Side-chain swaps in a minibinder against an AHH domain-containing protein

The target was an AHH domain-containing protein, possibly just one domain of it. Its site comprised helical surfaces, the start of the chain and a short loop.

Target sequence: MTLPTSAEVLLANAERKDYNHRRSLSTNVTKATSQARPADVCAHHIVALRDIEAENSRLLLFVWGIGINDADNGVFLPRYGKGLPGYPDAAHHSPHHAATYHLTVFYQLSRATEVESGRVRLRSIKSQLLSGVLTL

The binder had 63 residues and three helices.

Starting binder sequence: VSDEELERIFERSERIAEEKSGSPLALILYATASFARKHLSEMDEEIREGFREILESLIEKLE

A model of the two together, with the target as the first chain:
Amino acid sequence: MTLPTSAEVLLANAERKDYNHRRSLSTNVTKATSQARPADVCAHHIVALRDIEAENSRLLLFVWGIGINDADNGVFLPRYGKGLPGYPDAAHHSPHHAATYHLTVFYQLSRATEVESGRVRLRSIKSQLLSGVLTL
Amino acid sequence: VSDEELERIFERSERIAEEKSGSPLALILYATASFARKHLSEMDEEIREGFREILESLIEKLE
């Protein structure tokens, strides 16, 4: 399958190894919310940067024109044993994601028909993570 | 929806995606069928029905 040129650019950007993607994501989230990064959090990619199980979710983003470090693909989650102010039930960041997490993300994104509905679904997944309905 | 019904839809999806190669929708159809097939054993009935509906909708748009 041949990717559109714009999707190829976004894929190549995500594959850069000499680039601090997590810092870029964090910056984009703070800019979008106009709020500083909370203490004791990790910037979490809703669609994972590297995991093979997120490969098809990444394709959806890139076909829609959403970059991997887009603010809508990011959320601050507390490190294990820490709290997130305003979100007492937020999912804790984990280095390992269950296969069911990646299934849930792809399924919810796959129901979108275009970029704007894709962004709405990313925001819904973000809310699910912040409420603890979805965990890693 | 049965595993046999889903497998028929997966096969049809991949065939149509190859025939319509070059379309963004064909890429999405292929990626969705490929994902659903890989994760079939992890799906409950609601998710199975959801993917059937998604795949048939994408096929209809491409045909």

Every structure and binding outcome here came from computation, not measurement. Swaps always refer to binder residues, and each design was made from, and compared with, the best design so far.

1. L27M/T32Y/I54Y changed Leu27, which lay against target Met1, Leu3, Pro4 and Val63; Thr32, against Phe106; and Ile54, against Tyr107, Ser110 and Arg111. This binder was predicted to underperform the starting design by a wide margin. No reliable pose emerged. The tyrosines may have crowded the interface, but no single swap could be blamed.

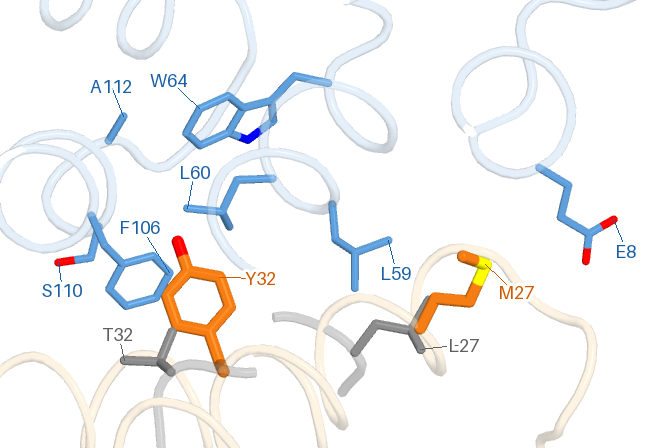
L27M/T32Y near target Leu59, Leu60 and Phe106, with old side chains gray, new ones orange and target residues blue. Only one of the repeated predictions is pictured each time, with dashes for its possible hydrogen bonds; the text goes by what most predictions agree on, which may be fewer bonds.

2. F51L replaced a helix 3 ring that rested on target Phe106 and Tyr107. The prediction suggested a less potent binder. Its placement was uncertain, but leucine plausibly covered those aromatic residues less well than phenylalanine.

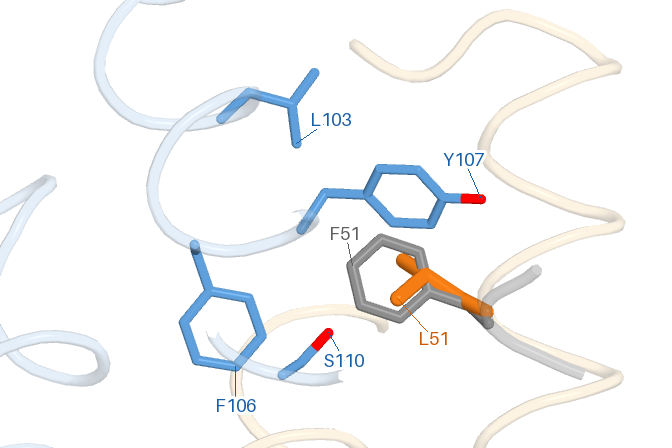
F51L near target Phe106 and Tyr107.

3. E18L changed a helix 1 glutamate that grazed target Met1. Judged against the best design so far, it conferred essentially no change in predicted binding. Leu18 settled against Met1, apparently too peripheral a contact to matter, and was not kept.

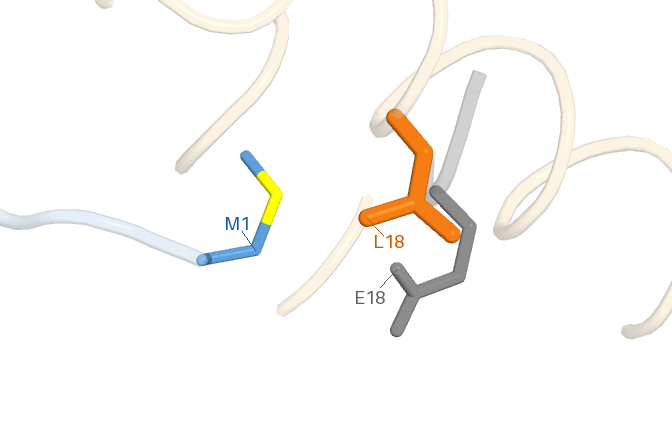
E18L beside target Met1.

4. T32R/F35Y/K61N altered Thr32, against target Phe106; Phe35, against Asn56, Leu103 and Phe106; and Lys61, which skimmed Thr113. The combination was a large predicted loss for binding. No dependable complex was obtained. Adding a charge and a hydroxyl beside a largely nonpolar patch may have been costly.

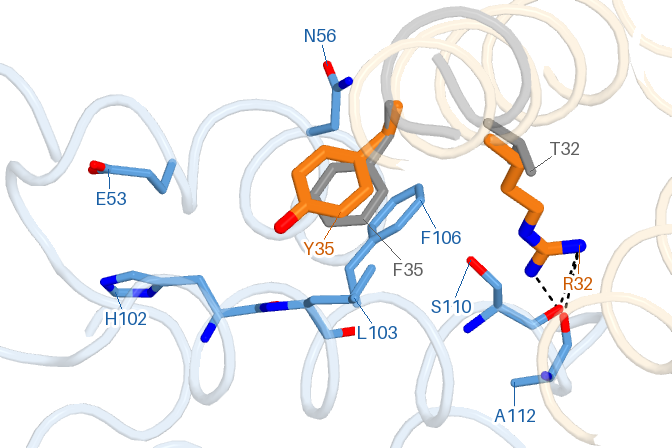
F35Y/T32R near target Asn56, Leu103 and Phe106.

5. P24M replaced the proline opening helix 2, which brushed target Val63. The computed verdict was unchanged binding, and the swap was dropped. Met24 only skimmed target Val63, Trp64, Thr113 and Glu114. Binder Leu25 gained target Thr113 while binder Ile54 lost Ser110, perhaps an even trade.

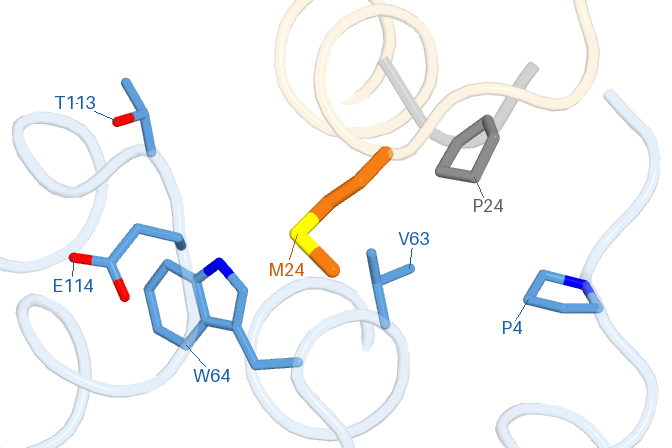
P24M near target Val63, Trp64, Thr113 and Glu114.

6. I28Y/E46Q/I47V changed Ile28, on target Leu60 and Val63, along with Glu46 and Ile47, which respectively grazed and rested on Tyr107. This binder was predicted to fall far short of the best design so far. It had no trustworthy pose. A rigid ring at position 28 may have fitted badly, though that swap was not tested alone.

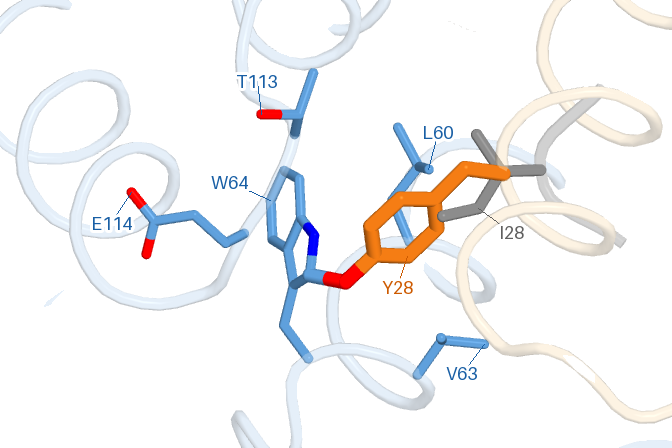
I28Y near target Leu60, Val63 and Trp64.

7. S34Y/F35Y/M43Q altered Ser34, marginally touching target Asn56; Phe35, against Asn56, Leu103 and Phe106; and loop residue Met43, on Leu103. Modelling suggested a much less potent binder, with no reliable placement. F35Y had now appeared in two large predicted losses, which cast suspicion on it without isolating it.

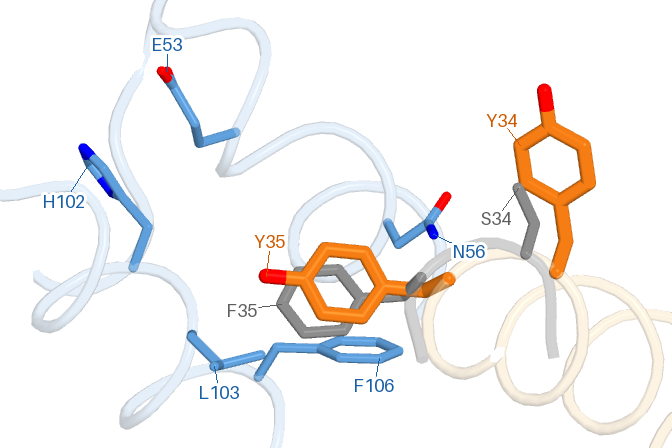
F35Y/S34Y near target Asn56, Leu103 and Phe106.

8. P24E changed the proline that lightly touched target Val63. It conferred improved predicted binding and was carried forward. Glu24 lay more fully against Val63. Since methionine had not helped, removing proline was probably insufficient; a negative charge may also have stabilized the amino end of helix 2.

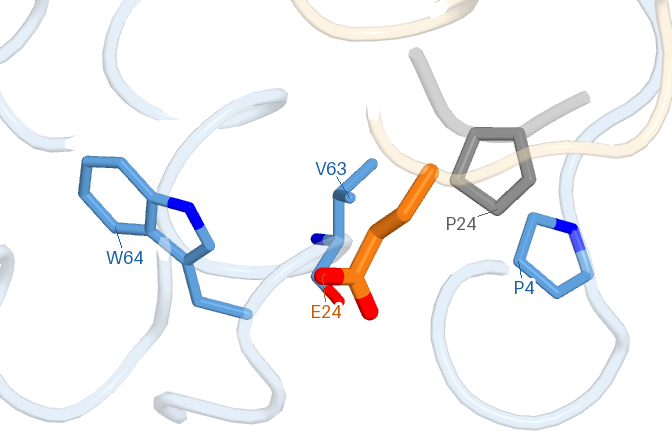
P24E near target Pro4, Val63 and Trp64.

9. E42M replaced a glutamate at the end of helix 2 that just reached target Leu103. It was a large predicted gain for binding and was retained. Met42 spread across target Ala99, Thr100 and Leu103, and binder Ala31 now nestled against target Asn56. A long, uncharged side chain probably buried surface that the carboxylate suited poorly.

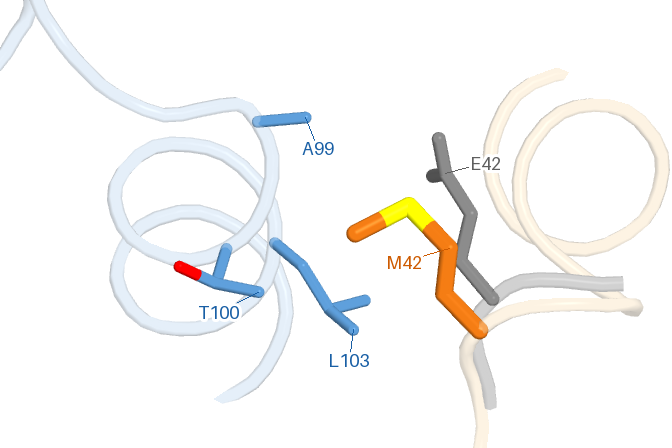
E42M beside target Ala99, Thr100 and Leu103.

10. S21I/I28A/F51I changed loop residue Ser21, on target Met1; Ile28, on Leu60 and Val63; and Phe51, on Phe106 and Tyr107. The computed verdict was greatly reduced binding. No credible pose was found. Shrinking two hydrophobic side chains probably weakened packing, consistent with F51L, though the individual costs were unknown.

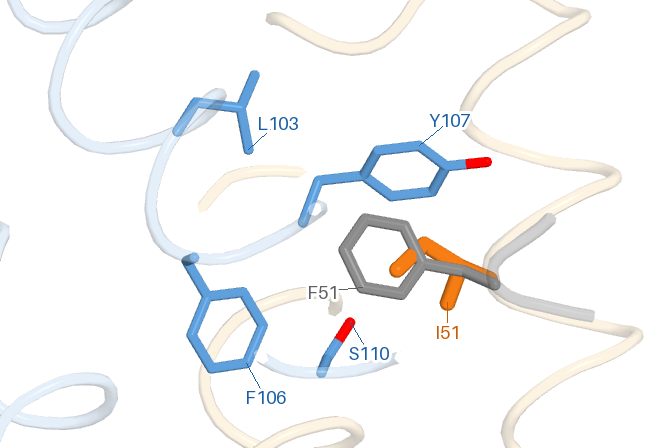
F51I near target Phe106 and Tyr107.

11. E18Y/L27P/I47L altered Glu18, then without a stable target contact; Leu27, on target Met1, Leu3 and Pro4; and Ile47, on Tyr107. This binder was predicted to underperform the best design so far severely. Tyr18 grazed target Met1, Leu47 met Leu103 and Tyr107, and Pro27 exchanged its former partners for Val63, which binder Glu24 lost. Proline, lacking a backbone NH, may have distorted helix 2.

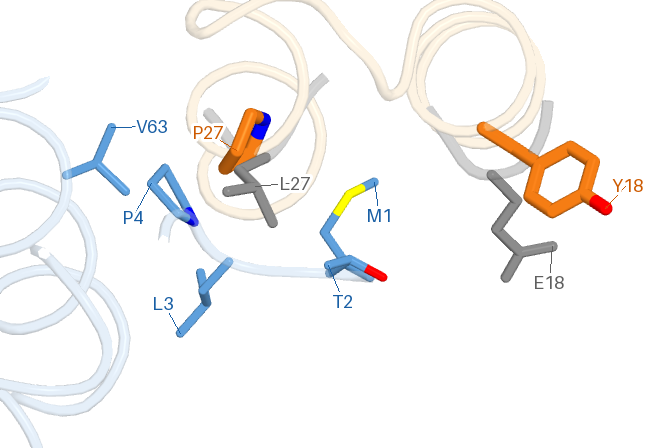
L27P/E18Y near target Met1, Leu3, Pro4 and Val63.

12. F35Q replaced the helix 2 ring lying against target Asn56, Leu103 and Phe106. The prediction pointed to a far less potent binder. Gln35 hydrogen-bonded to target Asn56 and the Glu53 backbone and still touched Phe106, but left Leu103. Binder Phe51 picked up target Leu103, while binder Ile28 lost Val63. The hydrogen bonds apparently could not repay the lost aromatic packing.

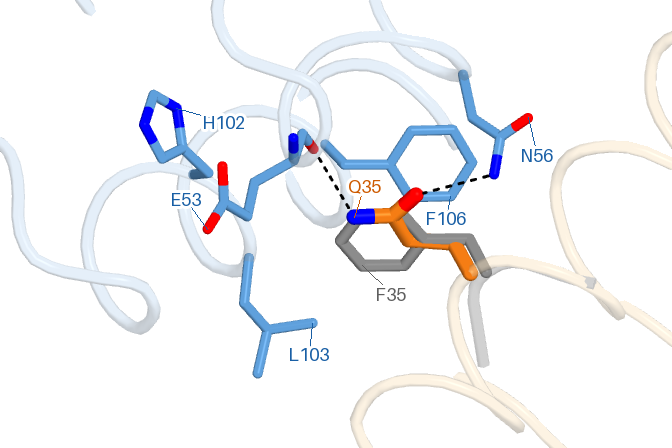
F35Q near target Glu53, Asn56, Leu103 and Phe106.

13. M42S shortened the side chain covering target Ala99, Thr100 and Leu103. It conferred sharply diminished predicted binding. Ser42 scarcely reached Leu103. Together with E42M, this suggested that removing the charge was not enough: the position needed nonpolar reach.

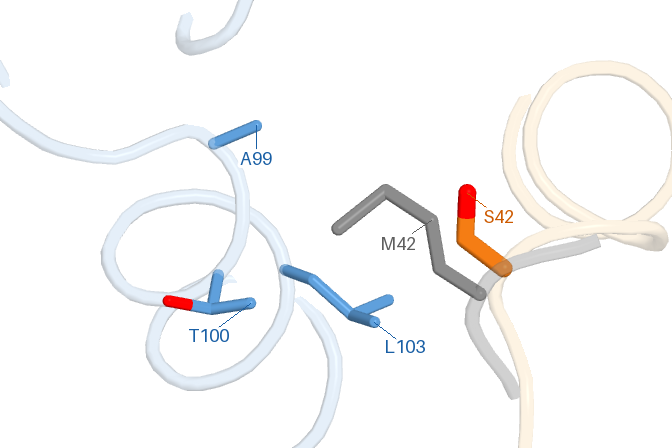
M42S beside target Ala99, Thr100 and Leu103.

14. E24D/L27V/I28M changed Glu24, on target Val63; Leu27, on Met1, Leu3 and Pro4; and Ile28, on Leu60 and Val63. The set was a predicted gain for binding, and all three swaps were kept. Asp24 held Val63, Val27 met Leu3 and Val63, and Met28 spanned Leu60 and Thr113. Binder Ala17 gained target Met1, and binder Ser21 hydrogen-bonded to target Thr2 and its backbone. The repacking may have let the start of the target chain settle closer.

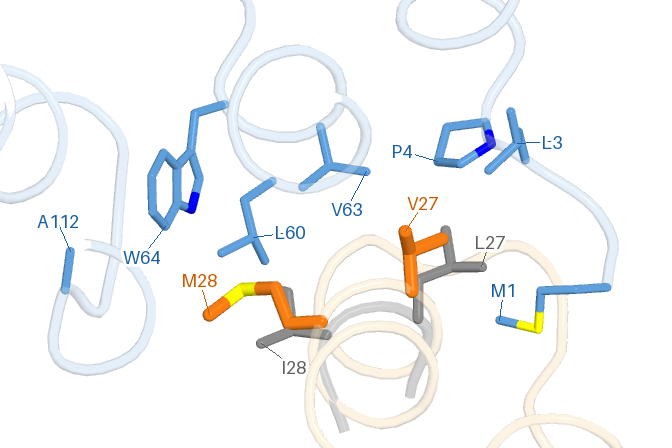
L27V/I28M near target Met1, Leu3, Leu60 and Val63.

15. I47Q replaced a helix 3 isoleucine resting on target Tyr107. The computed verdict was essentially unchanged binding, and the swap was not kept. Gln47 shifted to target Leu103. Binder Met28 gained target Trp64 and binder Phe51 gained Leu103, while binder Ala17 lost Met1. Position 47 apparently did not require a hydrophobic residue.

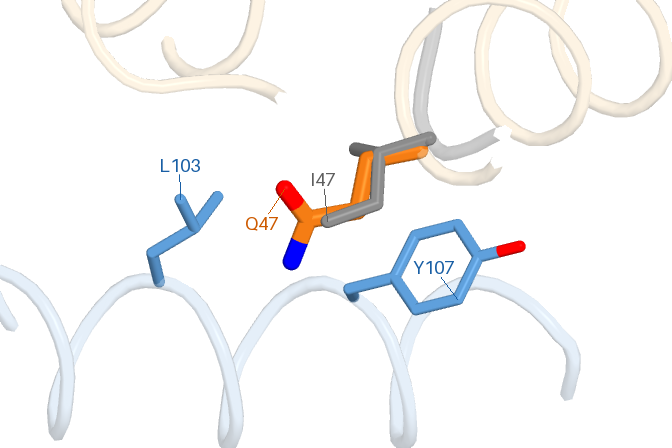
I47Q near target Leu103 and Tyr107.

16. S23H/F35V/E46R altered Ser23, which skimmed target Pro4; Phe35, now against Asn56, His102, Leu103 and Phe106; and Glu46, which skimmed Tyr107. This binder was predicted to underperform the best design so far. His23 made no lasting contact, Arg46 still skimmed Tyr107, and Val35 retained only Asn56 and Phe106. Among other shifts, binder His39 gained target Leu103 and binder Met42 lost Ala99. Losing the ring was a plausible cause, given F35Q.

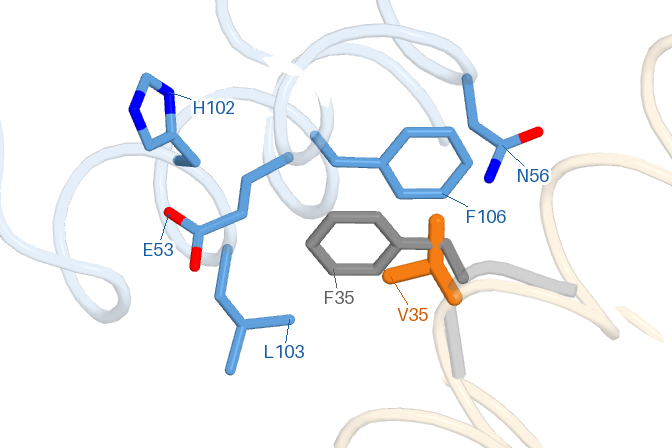
F35V near target Asn56, His102, Leu103 and Phe106.

17. D24E lengthened the acidic side chain lying on target Val63. Modelling suggested an equally potent binder, so aspartate stayed. Glu24 kept Val63, and both it and binder Met28 reached target Trp64. Either acid seemed to serve, implying that the gain in design 14 owed more to the swaps at positions 27 and 28.

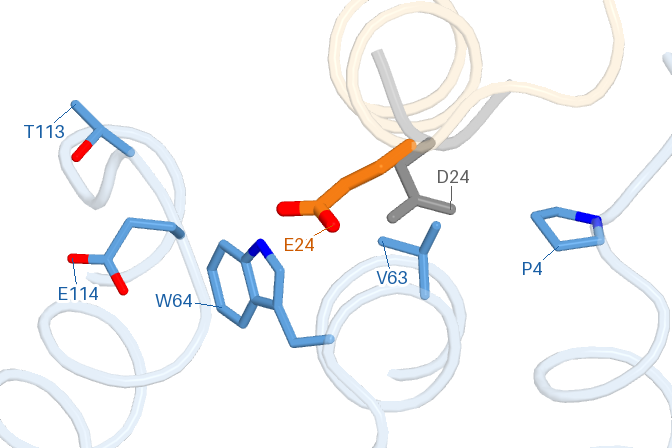
D24E near target Val63 and Trp64.

18. M28R/Y30W/I47Q changed Met28, on target Leu60 and Thr113; Tyr30, on Met1; and Ile47, on Tyr107. It conferred no appreciable change in predicted binding and was not adopted. Arg28 kept both partners and hydrogen-bonded to the backbone of target Ala112 and Thr113. Trp30 added target Leu59, and Gln47 touched Leu103 and Tyr107. Arginine's long stem may have stood in for methionine, but the added contacts did not explain the flat result.

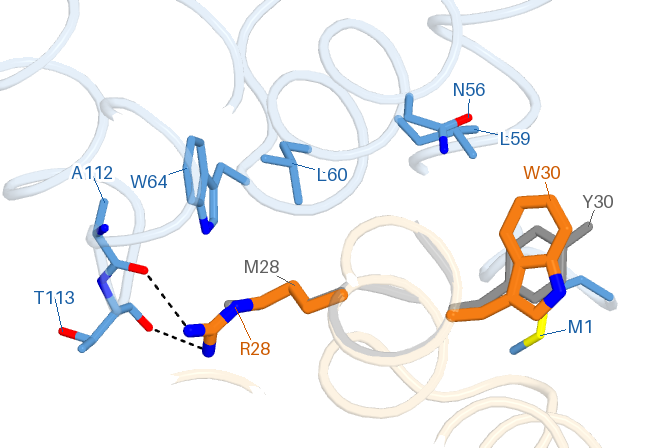
M28R/Y30W near target Met1, Leu59, Leu60, Ala112 and Thr113.

The best design overall was design 14, which differed from the start by P24D/L27V/I28M/E42M. It was predicted to bind far better than the starting binder, with a confidently modelled interface.

Final binder sequence: VSDEELERIFERSERIAEEKSGSDLAVMLYATASFARKHLSMMDEEIREGFREILESLIEKLE

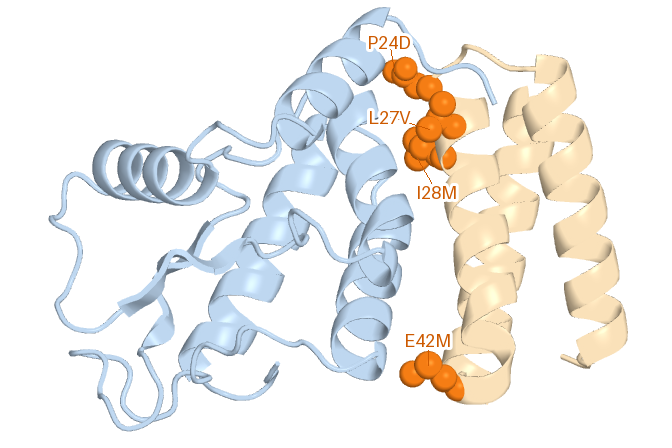
The final complex, with the target pale blue, the binder pale orange and side chains that differ from the start as orange spheres.

The predictions favored broad nonpolar coverage of the target helix bearing Leu103, Phe106 and Tyr107. The clearest preferences were phenylalanine at binder positions 35 and 51 and a long hydrophobic side chain, methionine, at 42, reaching target Ala99 and Thr100. Near target Leu3, Leu60 and Val63, they favored an acid at binder position 24, with valine at 27 and methionine at 28 as a pair. In the final model, binder Ser21 and Gly22 also hydrogen-bonded to target Thr2, and binder Lys38 formed a salt bridge with target Glu55, though none was tested alone. Binder positions 18 and 47 showed some latitude.

The predictions disfavored giving up the ring at binder position 35 or 51, even for new hydrogen bonds at 35, and placing a short polar or acidic residue at 42. Proline at 27, bulky residues at 32 and tyrosine at 28 or 35 also looked best avoided, although that evidence came only from combined swaps.